A helical minibinder for a Pseudomonas SUKH-4 immunity protein

This site on the SUKH-4 immunity protein from Pseudomonas poses a problem of mixed chemistry. Built largely from loops, it sets prolines, leucines and an aromatic ring beside charged side chains and exposed backbone groups. A binder has to cover the nonpolar surface while leaving the polar groups with either water or a suitable partner.

The target sequence is: MKNMTGFDFKARFISSQPLVPPELDLCLDEFVVYEAGQVCSLAPQDAEFLVKQGLPRDAAPFLSLEAYSPSQIAHRLMVYGISEDYFPLGQNGSGDVLAIDRRSREVVYFNHDFDNARVFINSTLVLFAQCLCIFQEHLRDSTLERCLAEIKRVDSAAAVPGAMWADAVSEELC

The starting binder, 65 residues long, is: MSESEYEQYYYAIKLSLFKIMSRANEARGEDPDDFSEDEVREKLEELLPDNEPLLEYVKKRLGLD

The predicted pose of the binder on its target:
């Protein structure tokens, strides 16, 4: 099964994982499975990606992802005051909602410390998935000093100062 | 075991540890990132009761020693 010109996200992401102590079951290879009915409001490319590849349940930097039901989506959007033009994907370690902007296809989060201000992450879902792989590969290999340059080559808008990826790289390097 | 392997184990544990603690905070209605050093240390000791070399490595890397 092929996605986006030979990009096999699930295989790449699982391969990017750090070694796990053999006495622990950390469940880092767990993926969220989407059904077509859950994603029919998304652009076809994004819906197809989610159905065929899924998303990791947990990913660096401290992201938690979930396949919400329609009622869970409605509830989360209402509680956080977020427009119905967004499709929630999960949250970060601070509890900020991560979402797809269905109009632009951008991946964003809503910073709860700044009145749920919309913050750009990546230009599309598939580019976000590539950056998840890139970041985890550099964590595994202890090469984070080269990480942001690689993210910039994939999605230049995602690598600006103050972006989530720039902050994540900086935090791990310090 | 090599330092590279210890460092990889550290990152795997760090991600899992903070996920577990964030979910516990949310279950209590608390901010997902609100935990003390003592809470982190206690949970880490629960995860690694029989691997003192790794436990000490992770404590040092997290600034908990």
């Amino acid at each position: 099964m092929k996605n986006m010109t030979g990009f096999d996200f699930k295989a790449r992401f699982i391969s990017s994982q750090p070694l796990v102590p053999p006495e622990l079951d950390l469940c880092l290879d767990e993926f969220v499975v989407y059904e077509a009915g859950q994603v029919c409001s998304l652009a076809p490319q994004d819906a197809e990606f989610l159905v065929k590849q899924g998303l990791p349940r947990d990913a660096a930097p401290f992201l938690s992802l979930e396949a919400y039901s329609p009622s869970q989506i409605a509830h989360r959007l209402m509680v956080y005051g977020i427009s119905e033009d967004y499709f929630p994907l999960g949250q970060n370690g601070s509890g900020d909602v991560l979402a797809i902007d269905r109009r632009s296809r951008e991946v964003v989060y809503f910073n709860h410390d700044f009145d749920n201000a919309r913050v750009f992450i990546n230009s599309t879902l598939v580019l976000f998935a590539q950056c998840l792989c890139i970041f985890q590969e550099h964590l595994r290999d202890s090469t984070l000093e080269r990480c942001l340059a690689e993210i910039k080559r994939v999605d230049s808008a995602a690598a600006v100062p103050g972006a989530m990826w720039a902050d994540a790289v900086s935090e791990e390097l310090c | 075991m090599s330092e590279s392997e210890y460092e990889q184990y550290y990152y795997a544990i760090k991600l899992s540890l903070f996920k577990i603690m964030s979910r516990a905070n949310e279950a209590r209605g608390e901010d997902p990132d609100d935990f003390s050093e003592d809470e982190v240390r206690e949970k880490l000791e629960e995860l690694l009761p029989d691997n003192e070399p790794l436990l000490e490595y992770v404590k040092k890397r997290l600034g908990l020693d």

All structures and binding outcomes described here come from computation, and none has been measured.

At the start, the binder's first helix makes most of the contacts. Its Gln8, Tyr9, Ala12 and Ile13 lie along the target's loop from Pro18 to Leu24, and its Phe18 meets target Phe62. Binder Lys14 pairs with target Glu172, and binder Lys19 and Arg23 with target Asp58. Each step makes one or more replacements in the running best and is compared with it.

Step 1. Glu5 to Tyr and Tyr9 to Leu are made together, and predicted affinity falls steeply. Both original residues rest on target Leu19, and the Tyr9 ring also covers target Val20 and Pro21. The variant cannot be placed reliably on the target. Losing a broad ring over this nonpolar loop is a plausible cost, but the two replacements cannot be judged separately.

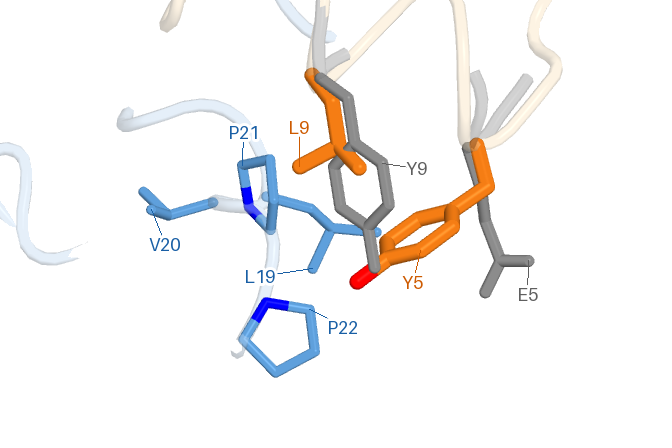
Tyr9 to Leu and Glu5 to Tyr are laid onto the earlier pose beside target Leu19 to Pro22, with old side chains gray, new ones orange and target residues blue. The close-ups each come from a single predicted structure, whose polar contacts are dashed; the text goes by what most predictions agree on, which may be fewer bonds.

Step 2. Asp33 to Asn scores level with the starting design. The aspartate only grazes target Gly93 and Ser94, whereas the amide can donate a hydrogen bond and gives one to the Gly93 backbone. Elsewhere, binder Glu5 leaves target Leu19. With no net gain, the starting design remains the running best.

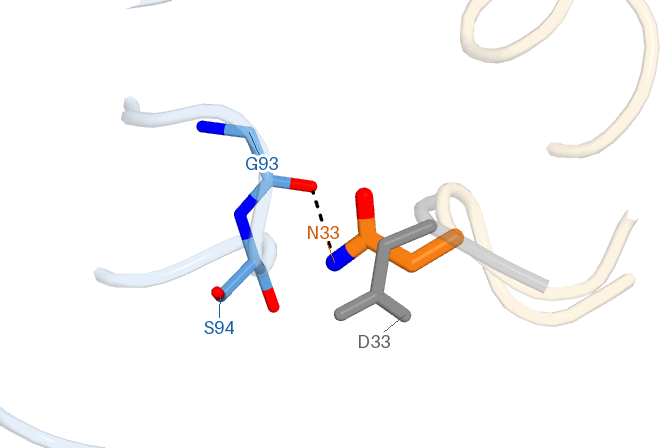
Asp33 to Asn is shown beside target Gly93 and Ser94.

Step 3. With Tyr11 to Leu, predicted affinity rises. The tyrosine lies against target Leu139, and the leucine keeps that contact while adding target Pro18. Binder Leu15 gains target Pro18 and Ala60, and binder Tyr9 reaches target Pro22, although binder Glu5 loses target Leu19. The smaller aliphatic side chain probably lets the helix settle more snugly. Leu11 is carried forward.

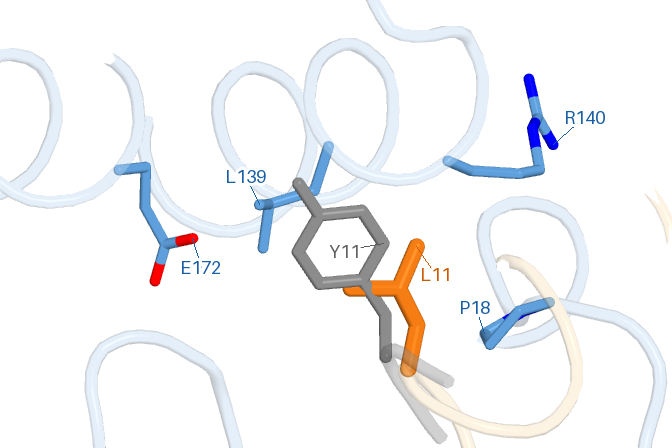
Tyr11 to Leu appears among target Pro18, Leu139, Arg140 and Glu172.

Step 4. Lys19 to Ala and Asp31 to Ala are together predicted to stabilize the complex. Lys19 forms salt bridges with target Glu30 and Asp58 and a hydrogen bond to the backbone of target Leu26; alanine merely rests on Asp58. In exchange, binder Ser16 bonds to the Leu26 backbone, binder Arg23 bonds to the backbone of target Arg57, and binder Ser22 meets target Phe62, while contacts with target Pro22 and Leu24 lapse. Loop residue 31, previously without a steady partner, now brushes target Gly93. A closer fit may outweigh the lost ion pairs, though either alanine could be responsible. Both are kept.

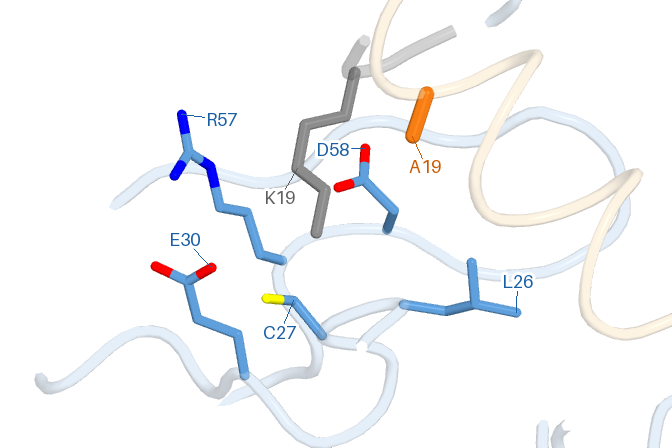
Lys19 to Ala is drawn with target Leu26, Glu30, Arg57 and Asp58.

Step 5. The combination of Gln8 to Trp, Leu11 to Phe, Arg23 to Tyr and Pro32 to Tyr scores far below the running best. No dependable binding arrangement emerges. The replacements remove the glutamine that bonds to the backbone of target Leu19, the arginine that pairs with target Asp58, and compact residues lying on target Pro18 and Gly93. Four aromatic side chains may be more than these positions can accommodate.

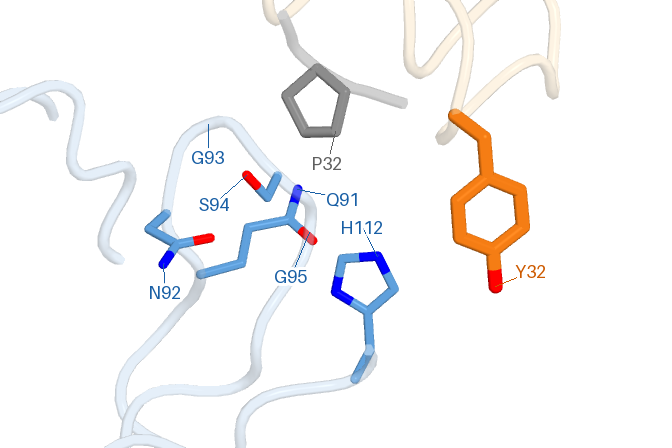
Pro32 to Tyr is laid onto the earlier pose near target Gln91 to Gly95.

Step 6. Leu15 to Phe, Asp33 to Asn, Asn51 to Asp and Leu55 to Phe come together, and predicted affinity rises. Phe15 keeps the leucine's contacts with target Pro18 and Ala60 and extends to target Gln136 and Leu139. Asn33 adds a side-chain hydrogen bond to the backbone of target Gly93, alongside an existing bond between the backbones. Asp51 trades a hydrogen bond with target Glu23 for a close approach of like charges, and residue 55 has no steady target contact in either form. Binder Glu26 gains target Ser64 and Gln91, while a few contacts elsewhere are lost. The wider reach of Phe15 is an attractive explanation, but it is not tested alone. All four pass into the running best.

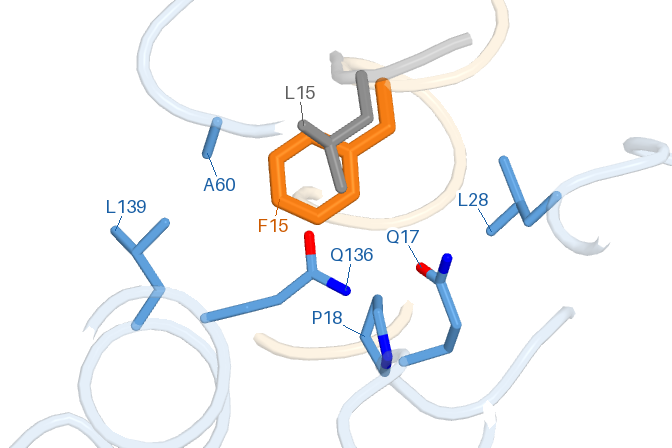
Leu15 to Phe is shown among target Pro18, Ala60, Gln136 and Leu139.

Step 7. Ser16 to Tyr leaves predicted affinity essentially unchanged. Either side chain lies against target Leu26, and binder Leu54 regains a contact with target Pro21. There appears to be room for a ring here, but it finds no additional partner, and Ser16 stays.

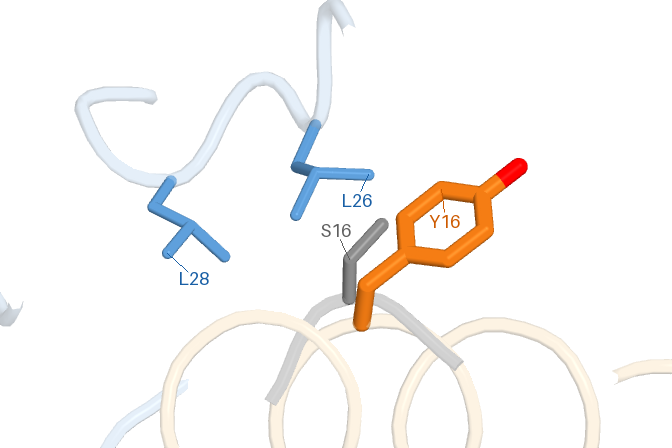
Ser16 to Tyr appears beside target Leu26 and Leu28.

Step 8. Leu11 to Phe, Ala12 to Glu, Lys14 to Arg and Phe18 to Arg are predicted to destabilize the complex severely. In the running best, Leu11 and Ala12 meet target Pro18, with Ala12 also on target Val20, while Lys14 and Phe18 engage target Glu172 and Phe62 respectively. The variant has no trustworthy placement. Forcing a carboxylate into the nonpolar space of the Ala12 methyl group may be especially costly.

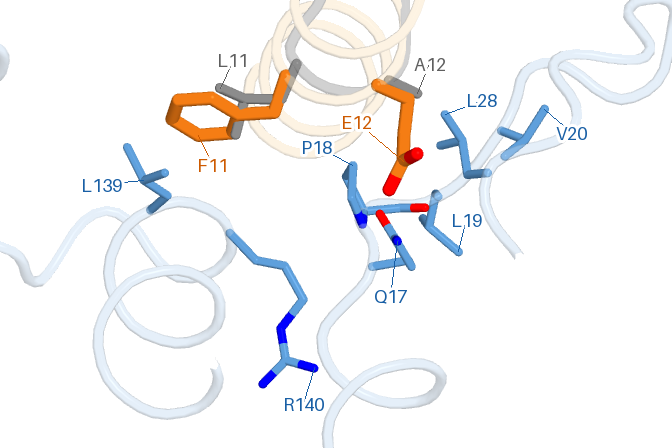
Ala12 to Glu and Leu11 to Phe are laid onto the earlier pose near target Pro18, Val20 and Leu139.

Step 9. With Gln8 to Tyr and Pro32 to Ser, predicted affinity falls sharply. Gln8 normally fits among target Pro18, Leu19 and Arg140, and Pro32 lies on target Gln91 and Gly93. The new contacts are too uncertain to describe. A bulky ring and a more flexible loop could loosen both ends of the interface at once.

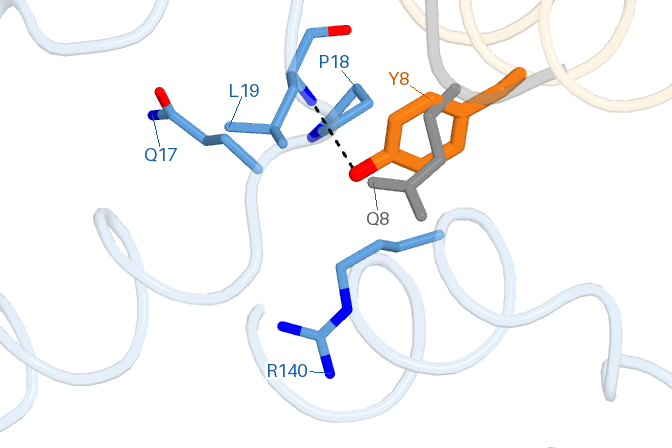
Gln8 to Tyr is drawn with target Gln17, Pro18, Leu19 and Arg140.

Step 10. Lys14 to Arg with Glu42 to Ala scores about the same as the running best. Arginine preserves the salt bridge to target Glu172, suggesting that either cation serves, and residue 42 in the second helix has no lasting target contact before or after. Binder Phe15 shifts toward target Leu28 and Asp58 without evident benefit. Neither replacement is kept.

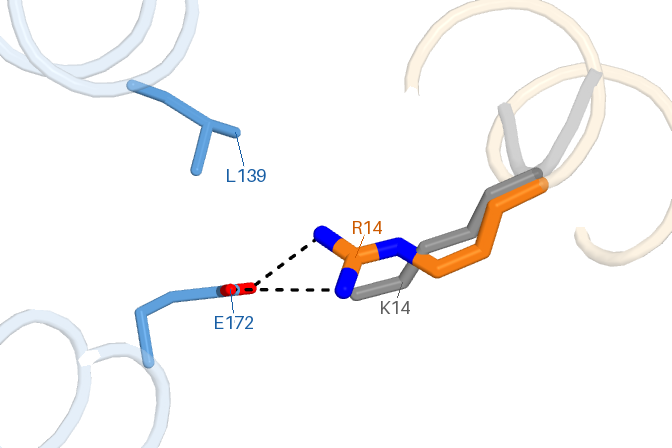
Lys14 to Arg is shown with target Leu139 and Glu172.

Step 11. Leu11 to Glu, Ala19 to Tyr, Glu26 to His and Pro32 to Asn together lower predicted affinity greatly. With no reliable model of the complex, only the old contacts offer clues. A charge replaces the leucine on target Pro18, a large ring replaces the methyl group against target Asp58, and the partners of target Ser64, Gln91 and Gly93 change. Any of these could contribute.

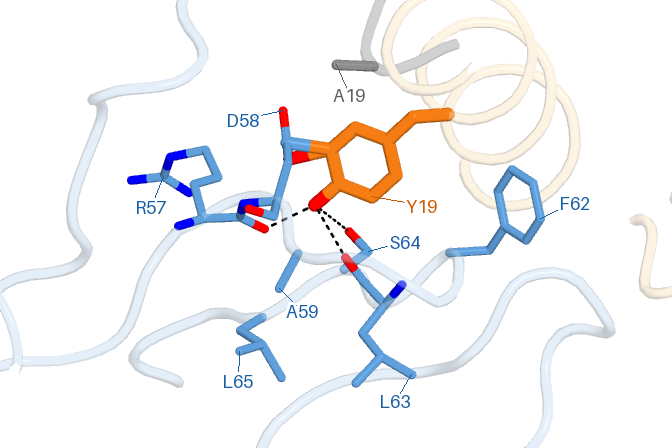
Ala19 to Tyr appears near target Arg57, Asp58, Phe62 and Ser64.

Step 12. A variant carrying Ser16 to Gly, Pro32 to Glu, Asn33 to Gly and Leu48 to Lys scores far below the running best. Gly33 loses the asparagine's hydrogen bonds to target Gly93 and its contact with target Phe62, and residue 32 moves to target Gly95. Gly16 scarcely reaches target Leu26, and Lys48 gives up a faint contact with target Leu24. The loop's hold seems weakened, and glycine may also make the first helix less stable.

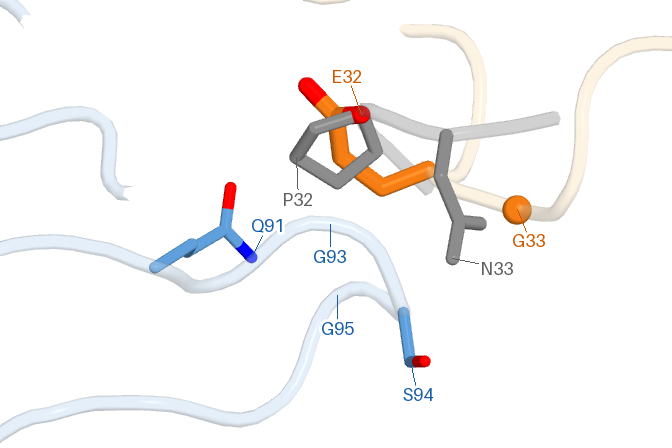
Pro32 to Glu and Asn33 to Gly are shown near target Gln91, Gly93, Ser94 and Gly95, with the old binder laid onto the new pose.

Step 13. After Gln8 to His, Phe18 to Arg, Glu26 to Val and Phe35 to Tyr, predicted affinity holds roughly steady. Histidine reproduces the glutamine's contacts, including the hydrogen bond to the backbone of target Leu19. Arg18 and Tyr35 both stay on target Phe62, as suits their flat end groups, while Val26 loses the bond to target Ser64. These positions seem to tolerate some variety, although gains and losses could be cancelling. The running best is unchanged.

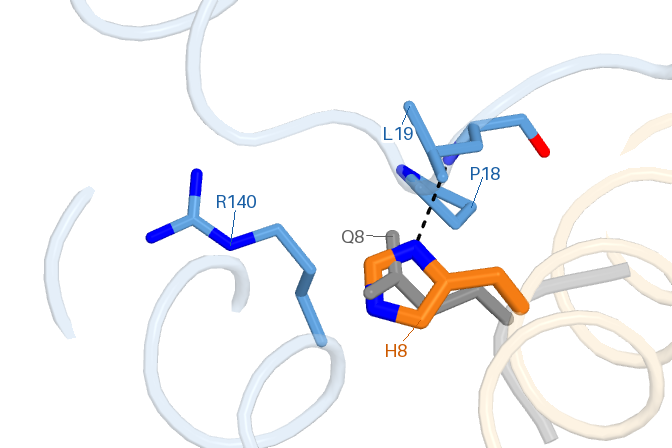
Gln8 to His is drawn among target Pro18, Leu19 and Arg140.

Step 14. Ser16 to Tyr, now paired with Glu52 to Gln, scores on a par with the running best. The tyrosine again lies on target Leu26, as serine does, and neither form of residue 52 in the third helix engages the target. Binder Gln8 loses touch with target Arg140. The pair is not retained.

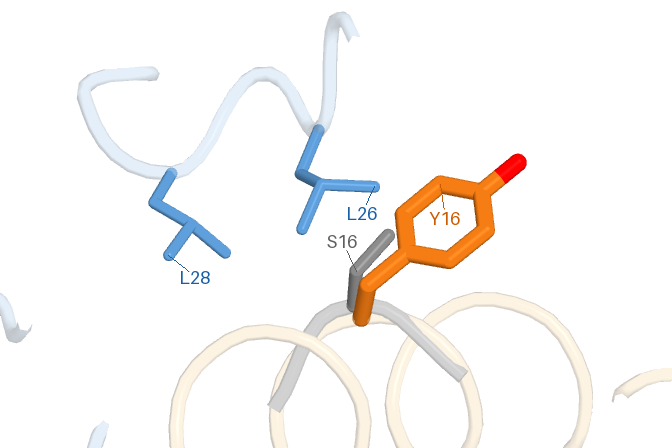
Ser16 to Tyr is shown next to target Leu26 and Leu28.

Step 15. Leu47 to Val and Leu54 to Met are predicted to destabilize the complex. From the second helix, Leu47 rests on target Leu26, which the shorter valine can hardly reach. Residue 54 only skims target Pro21 in either form. The lost nonpolar contact at position 47 is the likelier cause, though it is not isolated.

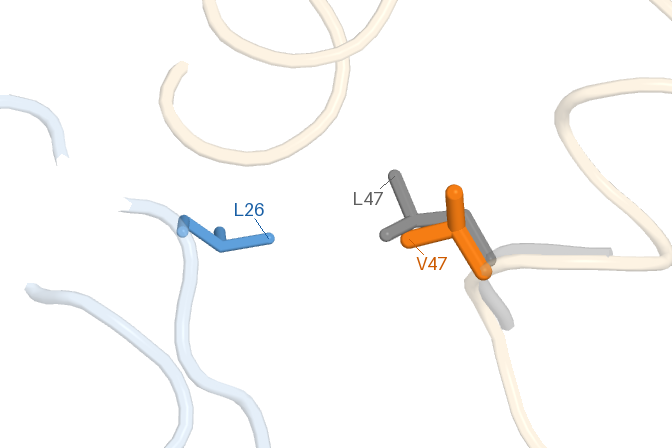
Leu47 to Val appears beside target Leu26.

Step 16. With Leu11 to Pro, Ala19 to Met, Ala31 to Pro and Asn33 to Asp, predicted affinity falls a long way. Met19 adds contacts with target Phe62 and Ser64, but Pro31 leaves target Ser94, and Asp33 loses Phe62 and the side-chain bond to target Gly93. Pro11 still touches target Pro18, yet binder Gln8 loses its hydrogen bond and much of its packing. Proline lacks a backbone NH and may distort this part of the helix.

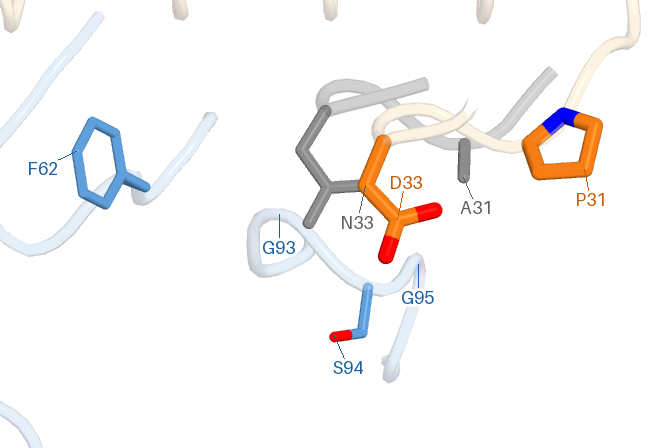
Asn33 to Asp and Ala31 to Pro are drawn with target Phe62, Gly93, Ser94 and Gly95.

Step 17. Gln8 to Val with Ala31 to Tyr scores far below the running best, and the binder's position becomes uncertain. A valine side chain cannot supply the glutamine's hydrogen bond to the backbone of target Leu19, and tyrosine may crowd target Ser94, where alanine fits. Either could account for the loss.

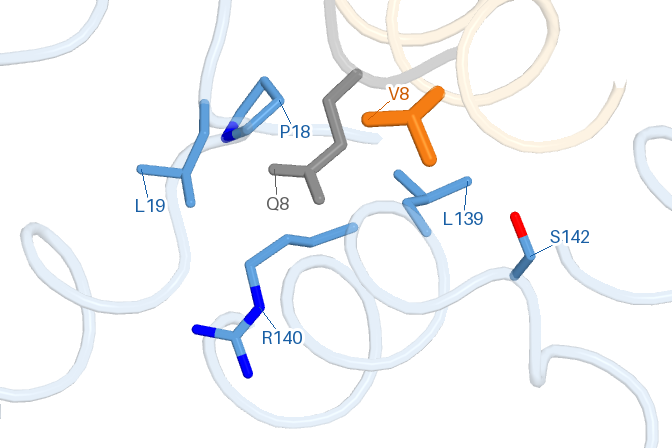
Gln8 to Val is shown near target Pro18, Leu19 and Arg140.

Step 18. Ser16 to Tyr, Phe18 to His, Ala19 to Pro and Ala24 to Glu are predicted to destabilize the complex greatly. Tyr16 reaches beyond target Leu26 to Leu28 and Asp58 and bonds to target Gln136, but His18 loses target Phe62, and binder Phe15 slips off target Pro18 and Gln136. Pro19 stays on Asp58, and residue 24 remains without a partner. A proline in mid-helix and the lost aromatic contact plausibly outweigh the tyrosine's gains.

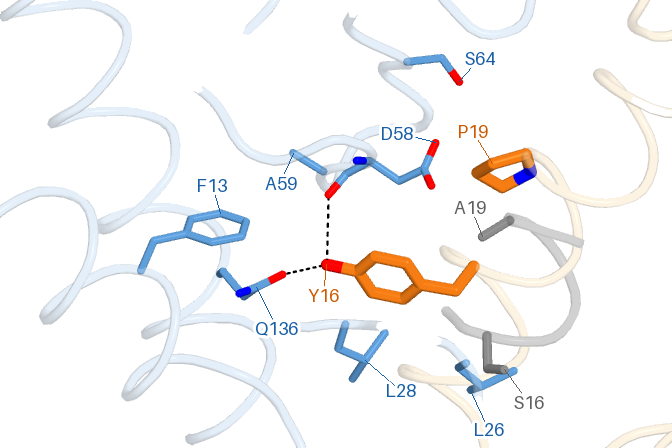
Ser16 to Tyr and Ala19 to Pro appear among target Leu26, Leu28, Asp58 and Gln136.

Step 19. With Phe35 to Met, predicted affinity falls. Both side chains reach from the binder's loop to target Phe62, while binder Gln8 loses target Arg140 in the variant. Since tyrosine is tolerated here in step 13, a rigid aromatic face probably suits Phe62 better than a flexible thioether does.

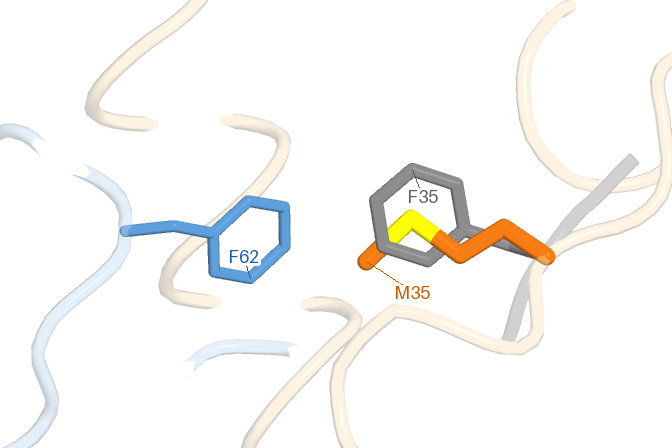
Phe35 to Met is shown against target Phe62.

The best design overall is the one from step 6, whose predicted affinity is far above that of the start and whose interface is modelled with confidence. It carries Tyr11 to Leu, Leu15 to Phe, Lys19 to Ala, Asp31 to Ala, Asp33 to Asn, Asn51 to Asp and Leu55 to Phe.

Its sequence is: MSESEYEQYYLAIKFSLFAIMSRANEARGEAPNDFSEDEVREKLEELLPDDEPLFEYVKKRLGLD

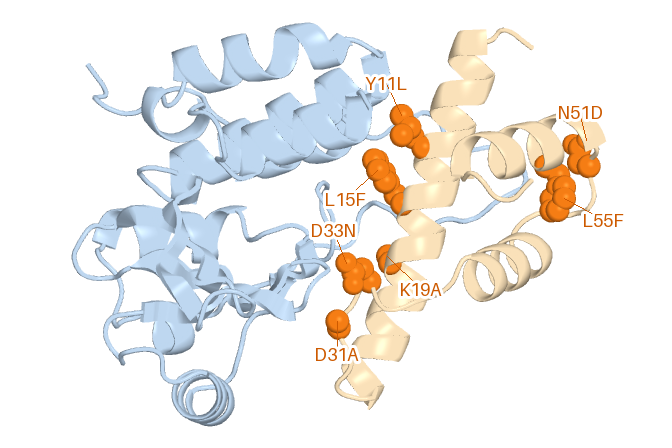
The whole final complex is shown with the target pale blue, the binder pale orange and the side chains that differ from the start as orange spheres.

Against this target, the predictions favor a first helix whose nonpolar side chains are matched in size to the surface around target Pro18: leucine at position 11, alanine at 12 and phenylalanine at 15, with Tyr9 covering the adjoining loop. Binder position 8 appears to need a side chain that both fits and bonds to the backbone of target Leu19, as glutamine and histidine do. Cations at binder positions 14 and 23 complement target Glu172 and Asp58, while alanine suffices at 19.

Farther along, the favored designs meet target Phe62 with flat side chains at binder positions 18 and 35, preferably aromatic at 35. They lay binder Ala31, Pro32 and Asn33 against the turn around target Gly93, and keep the reach of binder Leu47 to target Leu26. The predictions disfavor proline or glycine within the first helix, acids at positions 11 and 12, and large rings at 8, 19, 31 and 32, although these warnings all rest on replacements made in combination.